The target is a C-type lectin from Unionidae, possibly a single domain of it: MKNIFAALGQYLTSWTSCSATCGYGTRTRYYYSSYQSEYCNDGCLNGGISRSSQCNCPAGTTGTCCDDILECASNPCQHGGTCIEMINRYNCSCTRRYIGPNCENDLIMEHDSACQFEFNRCFRIFRLHLDWYAAQDFCAKRNGRLAVVDTTEKQYFLETALKTLEIDEDSSEFWIGASSKGSVLQWVTGGTLVNTRWPPGVGAGFHGYGCVALSTHYNFMWTELYCTTNSSYFICEEGVDPIESSLG

The starting design was a 67-residue minibinder: MKNPYEIFAEVLEEVTKAHGLSVKVSANPSFVFFKFKGPISDKEYRKIMKESNKELRKRRKEQAAKQ

Co-folded model of the target and the binder:
């Protein structure tokens, strides 16, 4: 079908390209002894469909060419959060009760605490699913940090506390405050990992995933998970108020 | 004679109840475990903990005086 018009000579020519690269325009052809003109819209983006020289934009897009993406159109902010359009992204302004990039985490929750007053510390155990960085930030906003499990005593205490909670799901993880910097795992306090609790057959050192958790599958021994593509429960460590000599 | 964690468990239950909340507490000679029932803010948590520690000190002094 290269040139049906060649048989007609100058009576009918192919349409010109649309006058607009984006949005509606016009195109013309010679038809017998006159120009024909029609509207066109060849520049519809983001799945827009040209209709009568205009783009019909799918939900979540706008603009003459459907070239403006409405990041908030999917209603990504949960629990009454307010979505704020930004250049090529959105931001959620969450109500007081919720946190997370989409306000998905409910701050009204039960949590468990295990305290050793002679060591001036409490572990707060949160059953919210956050990635490692969000969990660290959560703890930091509460004047704590992800648990630094740098002694055998802390590890044993956490194992005992977690077993007392009767957490017997087959596969649950609890972030602790160790992550990779370069190819080396470090505590959030900057120390290298010592007194580690890896499962039998797992060598010491960096295993390539980047963040560390306690695992119910391994009887609360350590596992390494991806810091951002995995989400997990977590343990915050914080000091208690000073408990005076009355404890002896 | 009660160990300090048992005293704290009793104190925490009383203080928590005074704030209109409920807590489940378990204690042994090495630690105390507790779980607040229902929603609690960080401000309220710290207020309850601070009040509980103050009352614990008071009761420990009273216990020592009875020796």
């Amino acid at each position: 079908m290269k040139n049906i018009f060649a048989a007609l000579g100058q009576y009918l020519t192919s349409w010109t390209s649309c006058s607009a690269t984006c949005g509606y325009g016009t195109r013309t052809r010679y038809y017998y002894s006159s120009y024909q003109s029609e509207y066109c819209n060849d520049g519809c983006l983001n799945g827009g469909i040209s209709r009568s020289s205009q783009c019909n934009c799918p939900a979540g897009t706008t603009g003459t060419c459907c070239d403006d993406i409405l990041e908030c159109a999917s209603n990504p902010c949960q629990h009454g959060g307010t979505c704020i359009e930004m250049i090529n992204r959105y931001n959620c302004s969450c109500t007081r009760r919720y946190i997370g990039p989409n306000c998905e985490n409910d701050l009204i929750m039960e949590h468990d605490s295990a305290c050793q007053f002679e060591f001036n510390r409490c572990f707060r155990i949160f059953r919210l699913h956050l990635d490692w960085y969000a969990a660290q930030d959560f703890c930091a906003k509460r004047n704590g940090r992800l648990a630094v499990v740098d002694t055998t005593e802390k590890q044993y205490f956490l194992e005992t506390a977690l077993k007392t909670l009767e957490i017997d799901e087959d596969s649950s993880e609890f972030w602790i405050g160790a992550s990779s910097k370069g190819s080396v795992l470090q505590w959030v306090t900057g120390g290298t990992l010592v007194n580690t609790r890896w499962p039998p057959g797992v060598g010491a050192g960096f295993h390539g995933y980047g963040c560390v958790a306690l695992s119910t599958h391994y009887n609360f021994m350590w596992t390494e998970l991806y810091c951002t593509t995995n989400s997990s429960y977590f343990i915050c460590e914080e000091g208690v108020d000073p408990i005076e000599s009355s404890l002896g | 004679m009660k160990n300090p964690y048992e005293i704290f468990a009793e104190v925490l239950e009383e203080v928590t109840k005074a704030h209109g909340l409920s807590v489940k507490v378990s204690a042994n000679p090495s630690f105390v475990f507790f779980k607040f029932k229902g929603p609690i803010s960080d401000k309220e948590y710290r207020k309850i903990m601070k009040e509980s520690n103050k009352e614990l000190r008071k009761r420990r002094k009273e216990q020592a005086a009875k020796q």

Every structure and every effect on binding described here comes from computation, not from experiment.

## Round 1: Positions 46 and 66

Basically, Arg46Lys with Lys66Ala left predicted binding about where it was. On the binder's second helix, Arg46 had formed a salt bridge with target Glu238 and a hydrogen bond to the backbone of target Arg142. Lysine lost both, but also escaped the like charge of target Arg124, perhaps evening things out. Position 66 had no lasting contact either way. The starting design remained the parent.

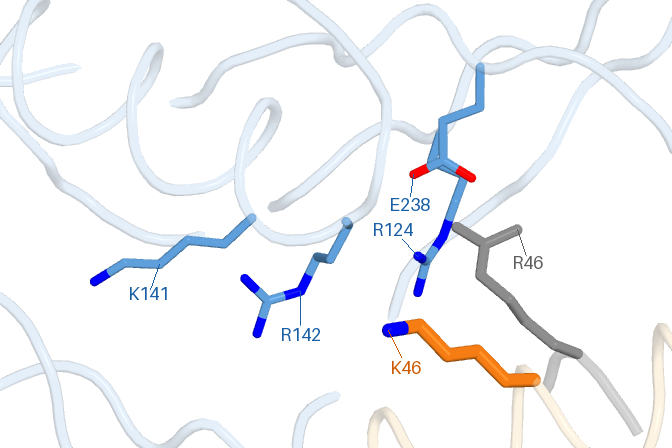
Arg46Lys, with the old side chain in gray, the new one in orange, and target Arg124, Arg142 and Glu238 in blue. Dashes in these pictures mark polar contacts in a single prediction; a bond that most other predictions lack is treated as absent in the text.

## Round 2: Positions 4 and 5

The Pro4Lys and Tyr5His swaps, both in the first helix, helped modelled binding. Pro4 had only grazed the target, whereas lysine lay against target Phe117 and Glu118 and paired its charge with the glutamate. His5 kept tyrosine's packing and backbone hydrogen bond at Phe117 but dropped the bond to Glu118. Either swap could account for the gain, and both entered the new parent.

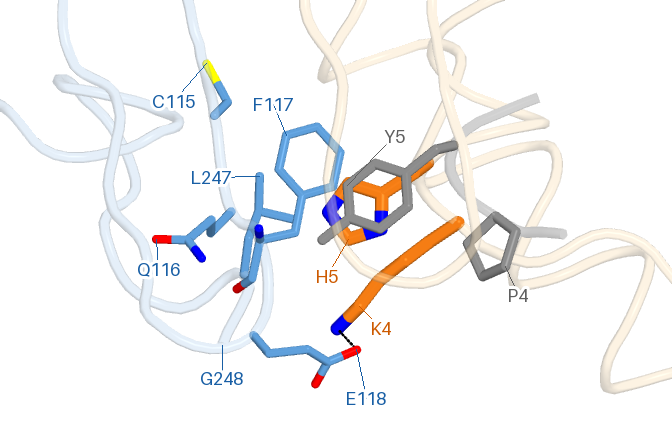
Pro4Lys and Tyr5His beside target Phe117 and Glu118.

## Round 3: Positions 5 and 39

With His5Met and Pro39Trp, the binder was expected to bind much less tightly. Methionine still touched target Phe117 but could not donate a hydrogen bond to its backbone. In the loop after the second strand, tryptophan kept proline's contact with target Ile108 and lost Met109. Binder Ile40 also lost its backbone bond to Met109, suggesting that rigid proline had helped position the loop.

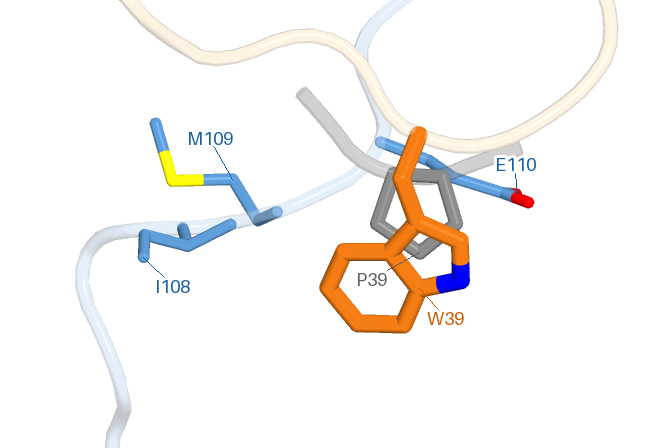
Pro39Trp with target Ile108, Met109 and Glu110.

## Round 4: Positions 8 and 42

Predicted affinity after Phe8Met and Asp42Thr: sharply reduced. Met8, in the first helix, still rested against target Phe117. In the second helix, Asp42 had formed salt bridges with target Arg124 and Arg142, which neutral threonine could not do. New contacts with target Asp106 and Ile108 apparently fell short of compensating.

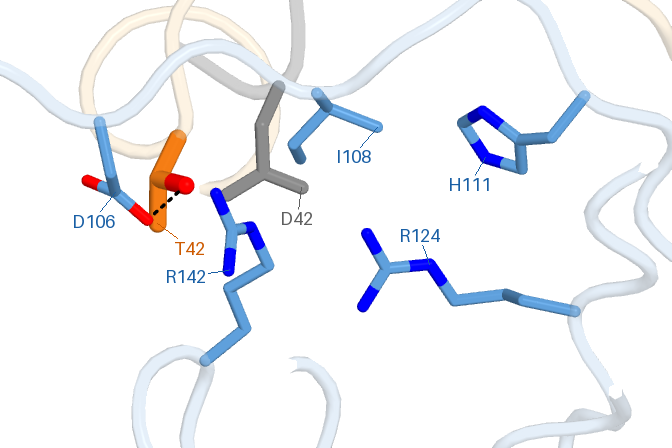
Asp42Thr among target Asp106, Ile108, Arg124 and Arg142.

## Round 5: Positions 8 and 57

Basically, Phe8Ile with Arg57Val pushed computed binding downward. Valine removed the second helix's salt bridge to target Asp241. Ile8 still reached target Phe117, but binder Lys4 and His5 lost their hold on that residue, so either site may have contributed.

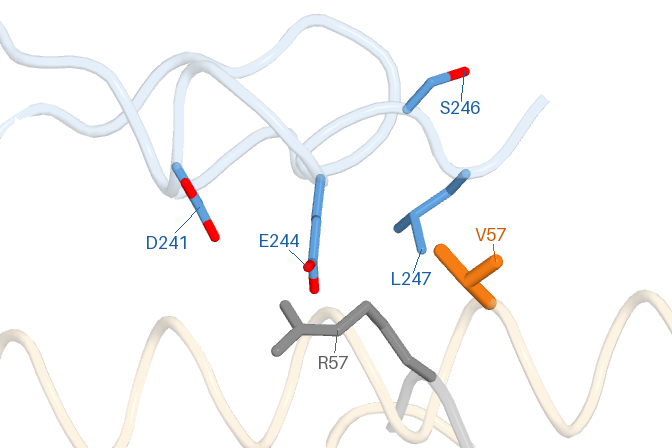
Arg57Val near target Asp241, Glu244 and Leu247.

## Round 6: Positions 33 and 40

The Phe33Asn and Ile40Trp swaps badly hurt predicted binding. From the second strand, Phe33 had covered a largely nonpolar target patch made of Ala114, Phe157, Thr160, Ala161, Thr164 and Leu165. Small, polar asparagine only skimmed it, probably leaving it poorly buried. In the loop, Trp40 stayed against target His111 but lost the backbone bond to target Met109.

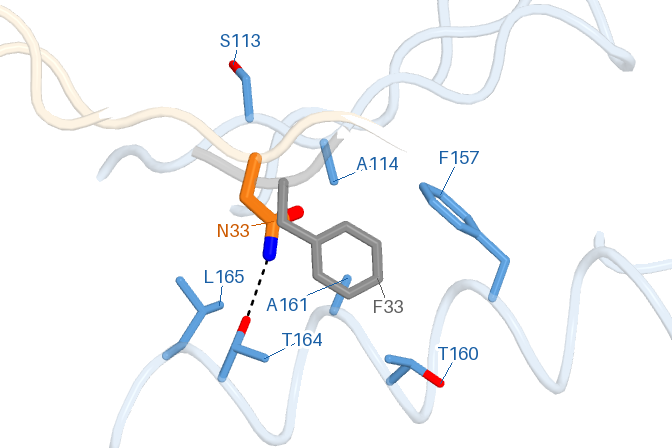
Phe33Asn with target Ala114, Phe157, Ala161, Thr164 and Leu165.

## Round 7: Positions 26 and 34

With Ser26Gln and Phe34Asn, the binder was expected to bind less tightly. Gln26, on the first strand, merely brushed target Thr164. Asn34 preserved the second strand's backbone pairing with target Ser113 and even added a hydrogen bond, but gave up the ring's packing against Ser113 and neighbouring Cys115. That packing seems to have been worth more.

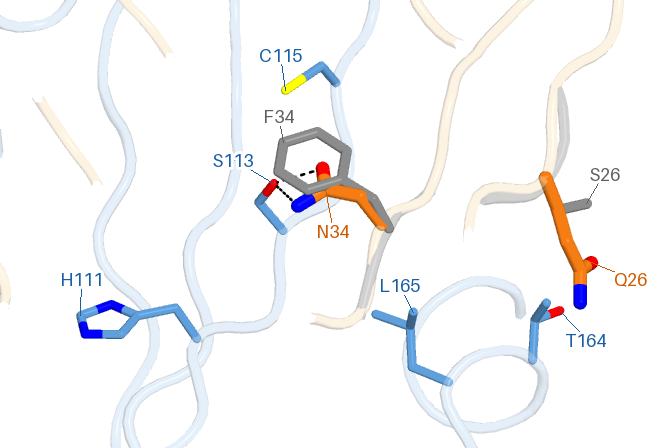
Phe34Asn and Ser26Gln with target Ser113, Cys115 and Thr164.

## Round 8: Positions 1 and 31

Modelled affinity after Met1Leu and Phe31Met: improved. Position 1 made no stable contact before or after, and Met31, on the second strand, leaned on target Phe157 as phenylalanine had. Binder Lys35 gained packing with target Leu165, while binder Lys4 lost its salt bridge and Phe33 lost touch with Phe157. These contacts offer no clear explanation. Both swaps were carried into the new parent.

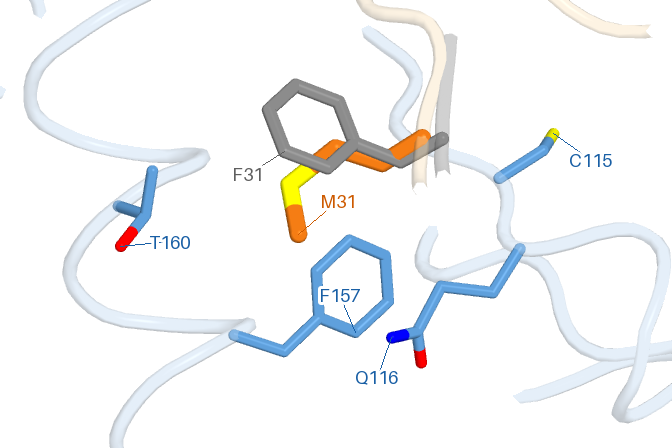
Phe31Met beside target Phe157 and Thr160.

## Round 9: Positions 34 and 41

Basically, Phe34Lys with Ser41Trp pushed predicted binding steeply downward. The binder could not be placed reliably, so its new contacts are unknown. A charge where Phe34 had met target Ser113 and Cys115 is a plausible cause, though so is added bulk at loop position 41, where serine had only lightly touched the target.

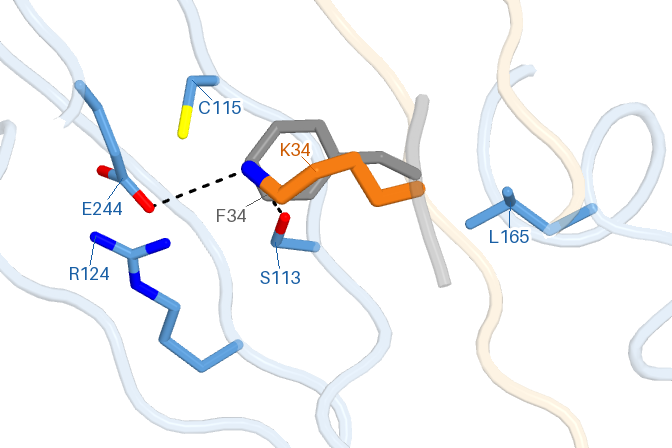
Phe34Lys with target Ser113, Cys115 and Arg124.

## Round 10: Positions 8 and 46

The Phe8Leu and Arg46Met swaps greatly hurt computed binding. Methionine removed a positive charge near target Arg124, which might have been expected to help. Leu8, however, lost contact with target Phe117. Every replacement of Phe8 had now accompanied a decline, hinting that an aromatic ring suits this spot, although none was tested alone.

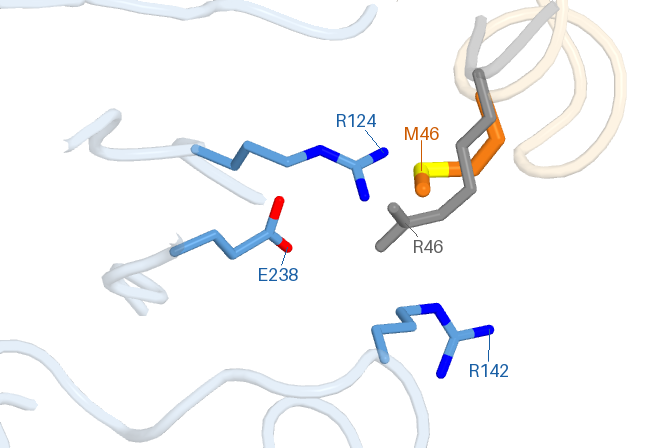
Arg46Met near target Arg124, Arg142 and Glu238.

## Round 11: Positions 5 and 57

With His5Ile and Arg57Tyr, the binder was expected to bind far less tightly. Isoleucine scarcely reached target Phe117 and lost the hydrogen bond to its backbone. Tyrosine traded the salt bridge with target Asp241 for packing against target Leu247. Losing two polar anchors together probably outweighed that new contact.

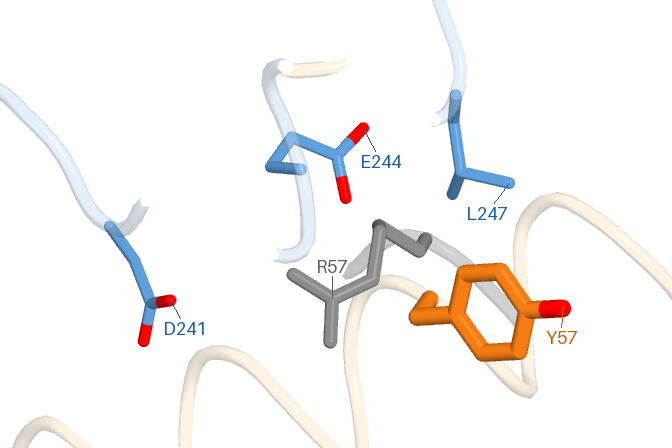
Arg57Tyr with target Asp241, Glu244 and Leu247.

## Round 12: Positions 45 and 56

Predicted affinity after Tyr45Arg and Leu56Lys: greatly reduced. No trustworthy bound arrangement emerged, leaving only the parent's second helix as a guide. There, Tyr45 had lain against target His111 and Arg124 and hydrogen-bonded to Ser113, while binder Leu56 touched target Phe117. The swaps may have set one positive charge against an arginine and another against a nonpolar ring.

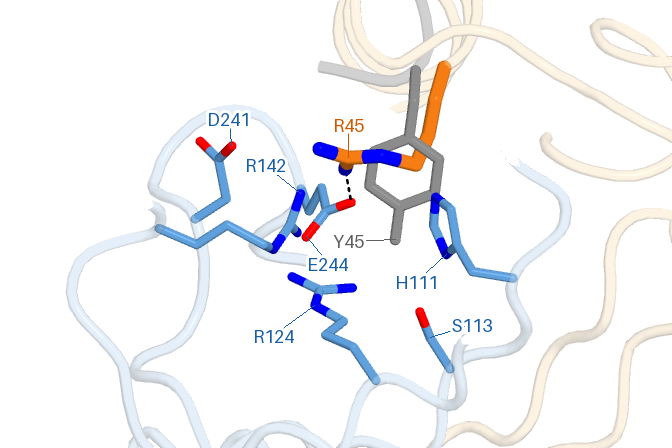
Tyr45Arg with target His111, Ser113 and Arg124.

## Round 13: Positions 30 and 35

Basically, Ser30Phe with Lys35Gln pushed modelled binding downward. Loop position 30 stayed on the fringe of the interface despite its larger side chain. On the second strand, glutamine replaced lysine's salt bridge to target Asp112 with a hydrogen bond and lost its contacts with target Leu165. A positive charge appears useful here, even with target Arg127 nearby.

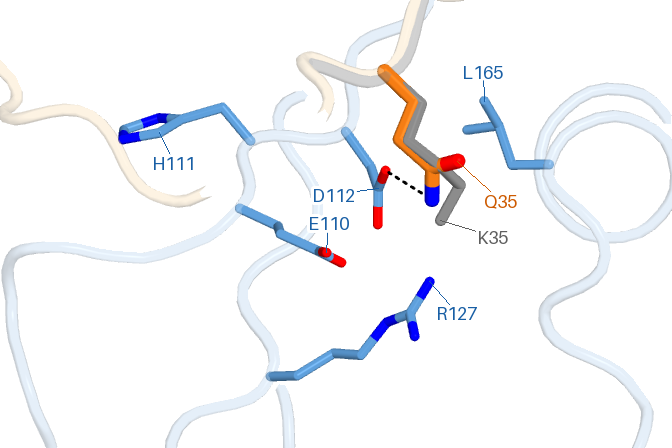
Lys35Gln among target Asp112, Arg127 and Leu165.

## Round 14: Positions 32 and 39

The Val32Leu and Pro39Ile swaps severely hurt predicted binding. Leu32 kept the second strand's backbone bond to target Cys115 and added packing there and on Phe117. Binder Ile39, though, lost target Ile108, and binder Lys24 lost its salt bridge to target Glu166. As in round 3, removing proline may have unsettled the loop, but leucine cannot be ruled out.

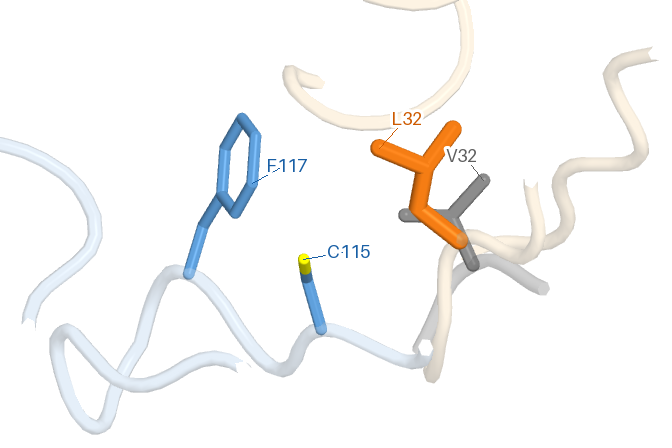
Val32Leu beside target Cys115 and Phe117.

## Round 15: Positions 33 and 49

With Phe33Ile and Met49Phe, the binder was expected to bind more tightly. Unlike asparagine earlier, isoleucine held most of the target's nonpolar patch: Ala114, Ala161, Thr164 and Leu165. On the binder's second helix, Met49 had hardly reached target Val240, whereas phenylalanine settled against Cys115, Cys122 and Val240. That extra burial is a likely contributor, though the swaps were not separated. Both were kept.

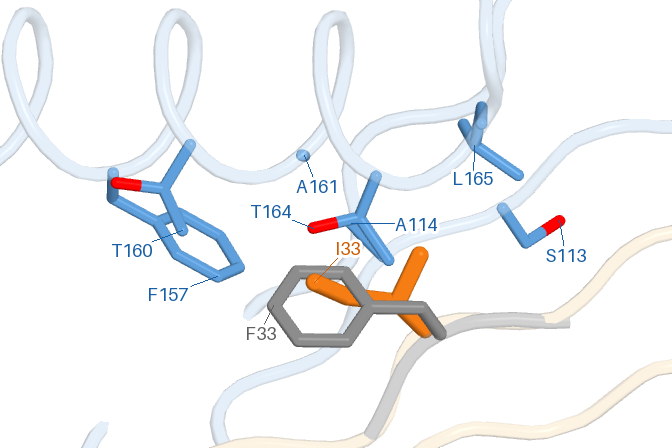
Phe33Ile with target Ala114, Ala161, Thr164 and Leu165.

## What this target wants

The best design came from round 15: LKNKHEIFAEVLEEVTKAHGLSVKVSANPSMVIFKFKGPISDKEYRKIFKESNKELRKRRKEQAAKQ

It carried Met1Leu, Pro4Lys, Tyr5His, Phe31Met, Phe33Ile and Met49Phe. Its predicted binding was far better than the starting design's, and its interface was modelled with confidence.

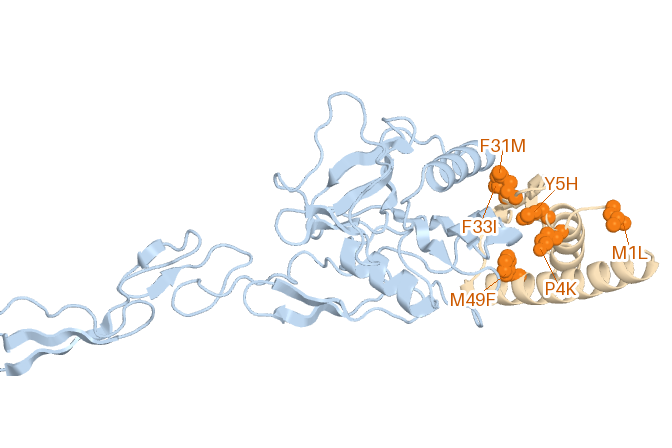
The final complex, with the target in pale blue, the binder in pale orange and the side chains changed from the start as orange spheres.

Because swaps came in pairs, preferences at single positions are inferences. The predictions favor a binder strand and loop that pair backbones with target Met109, His111, Ser113 and Cys115. Along that stretch they favor nonpolar side chains: methionine at 31, valine at 32, isoleucine or phenylalanine at 33, phenylalanine at 34, proline at 39 and isoleucine at 40. On the helices, they favor a hydrogen-bonding His5, aromatic Phe8 and nonpolar Leu56 around target Phe117, plus aromatic rings at binder positions 45 and 49.

They also favor matched charges: binder Asp42 with target Arg124 and Arg142, binder Lys35 with target Glu110 and Asp112, and perhaps binder Lys4 with target Glu118. Arg57 looks worth keeping too, although its salt bridge was not among the final contacts. The predictions argue against polar or charged side chains at 33 and 34, positive charges at 45 and 56, neutralizing 35 or 42, and replacing Phe8 or Pro39.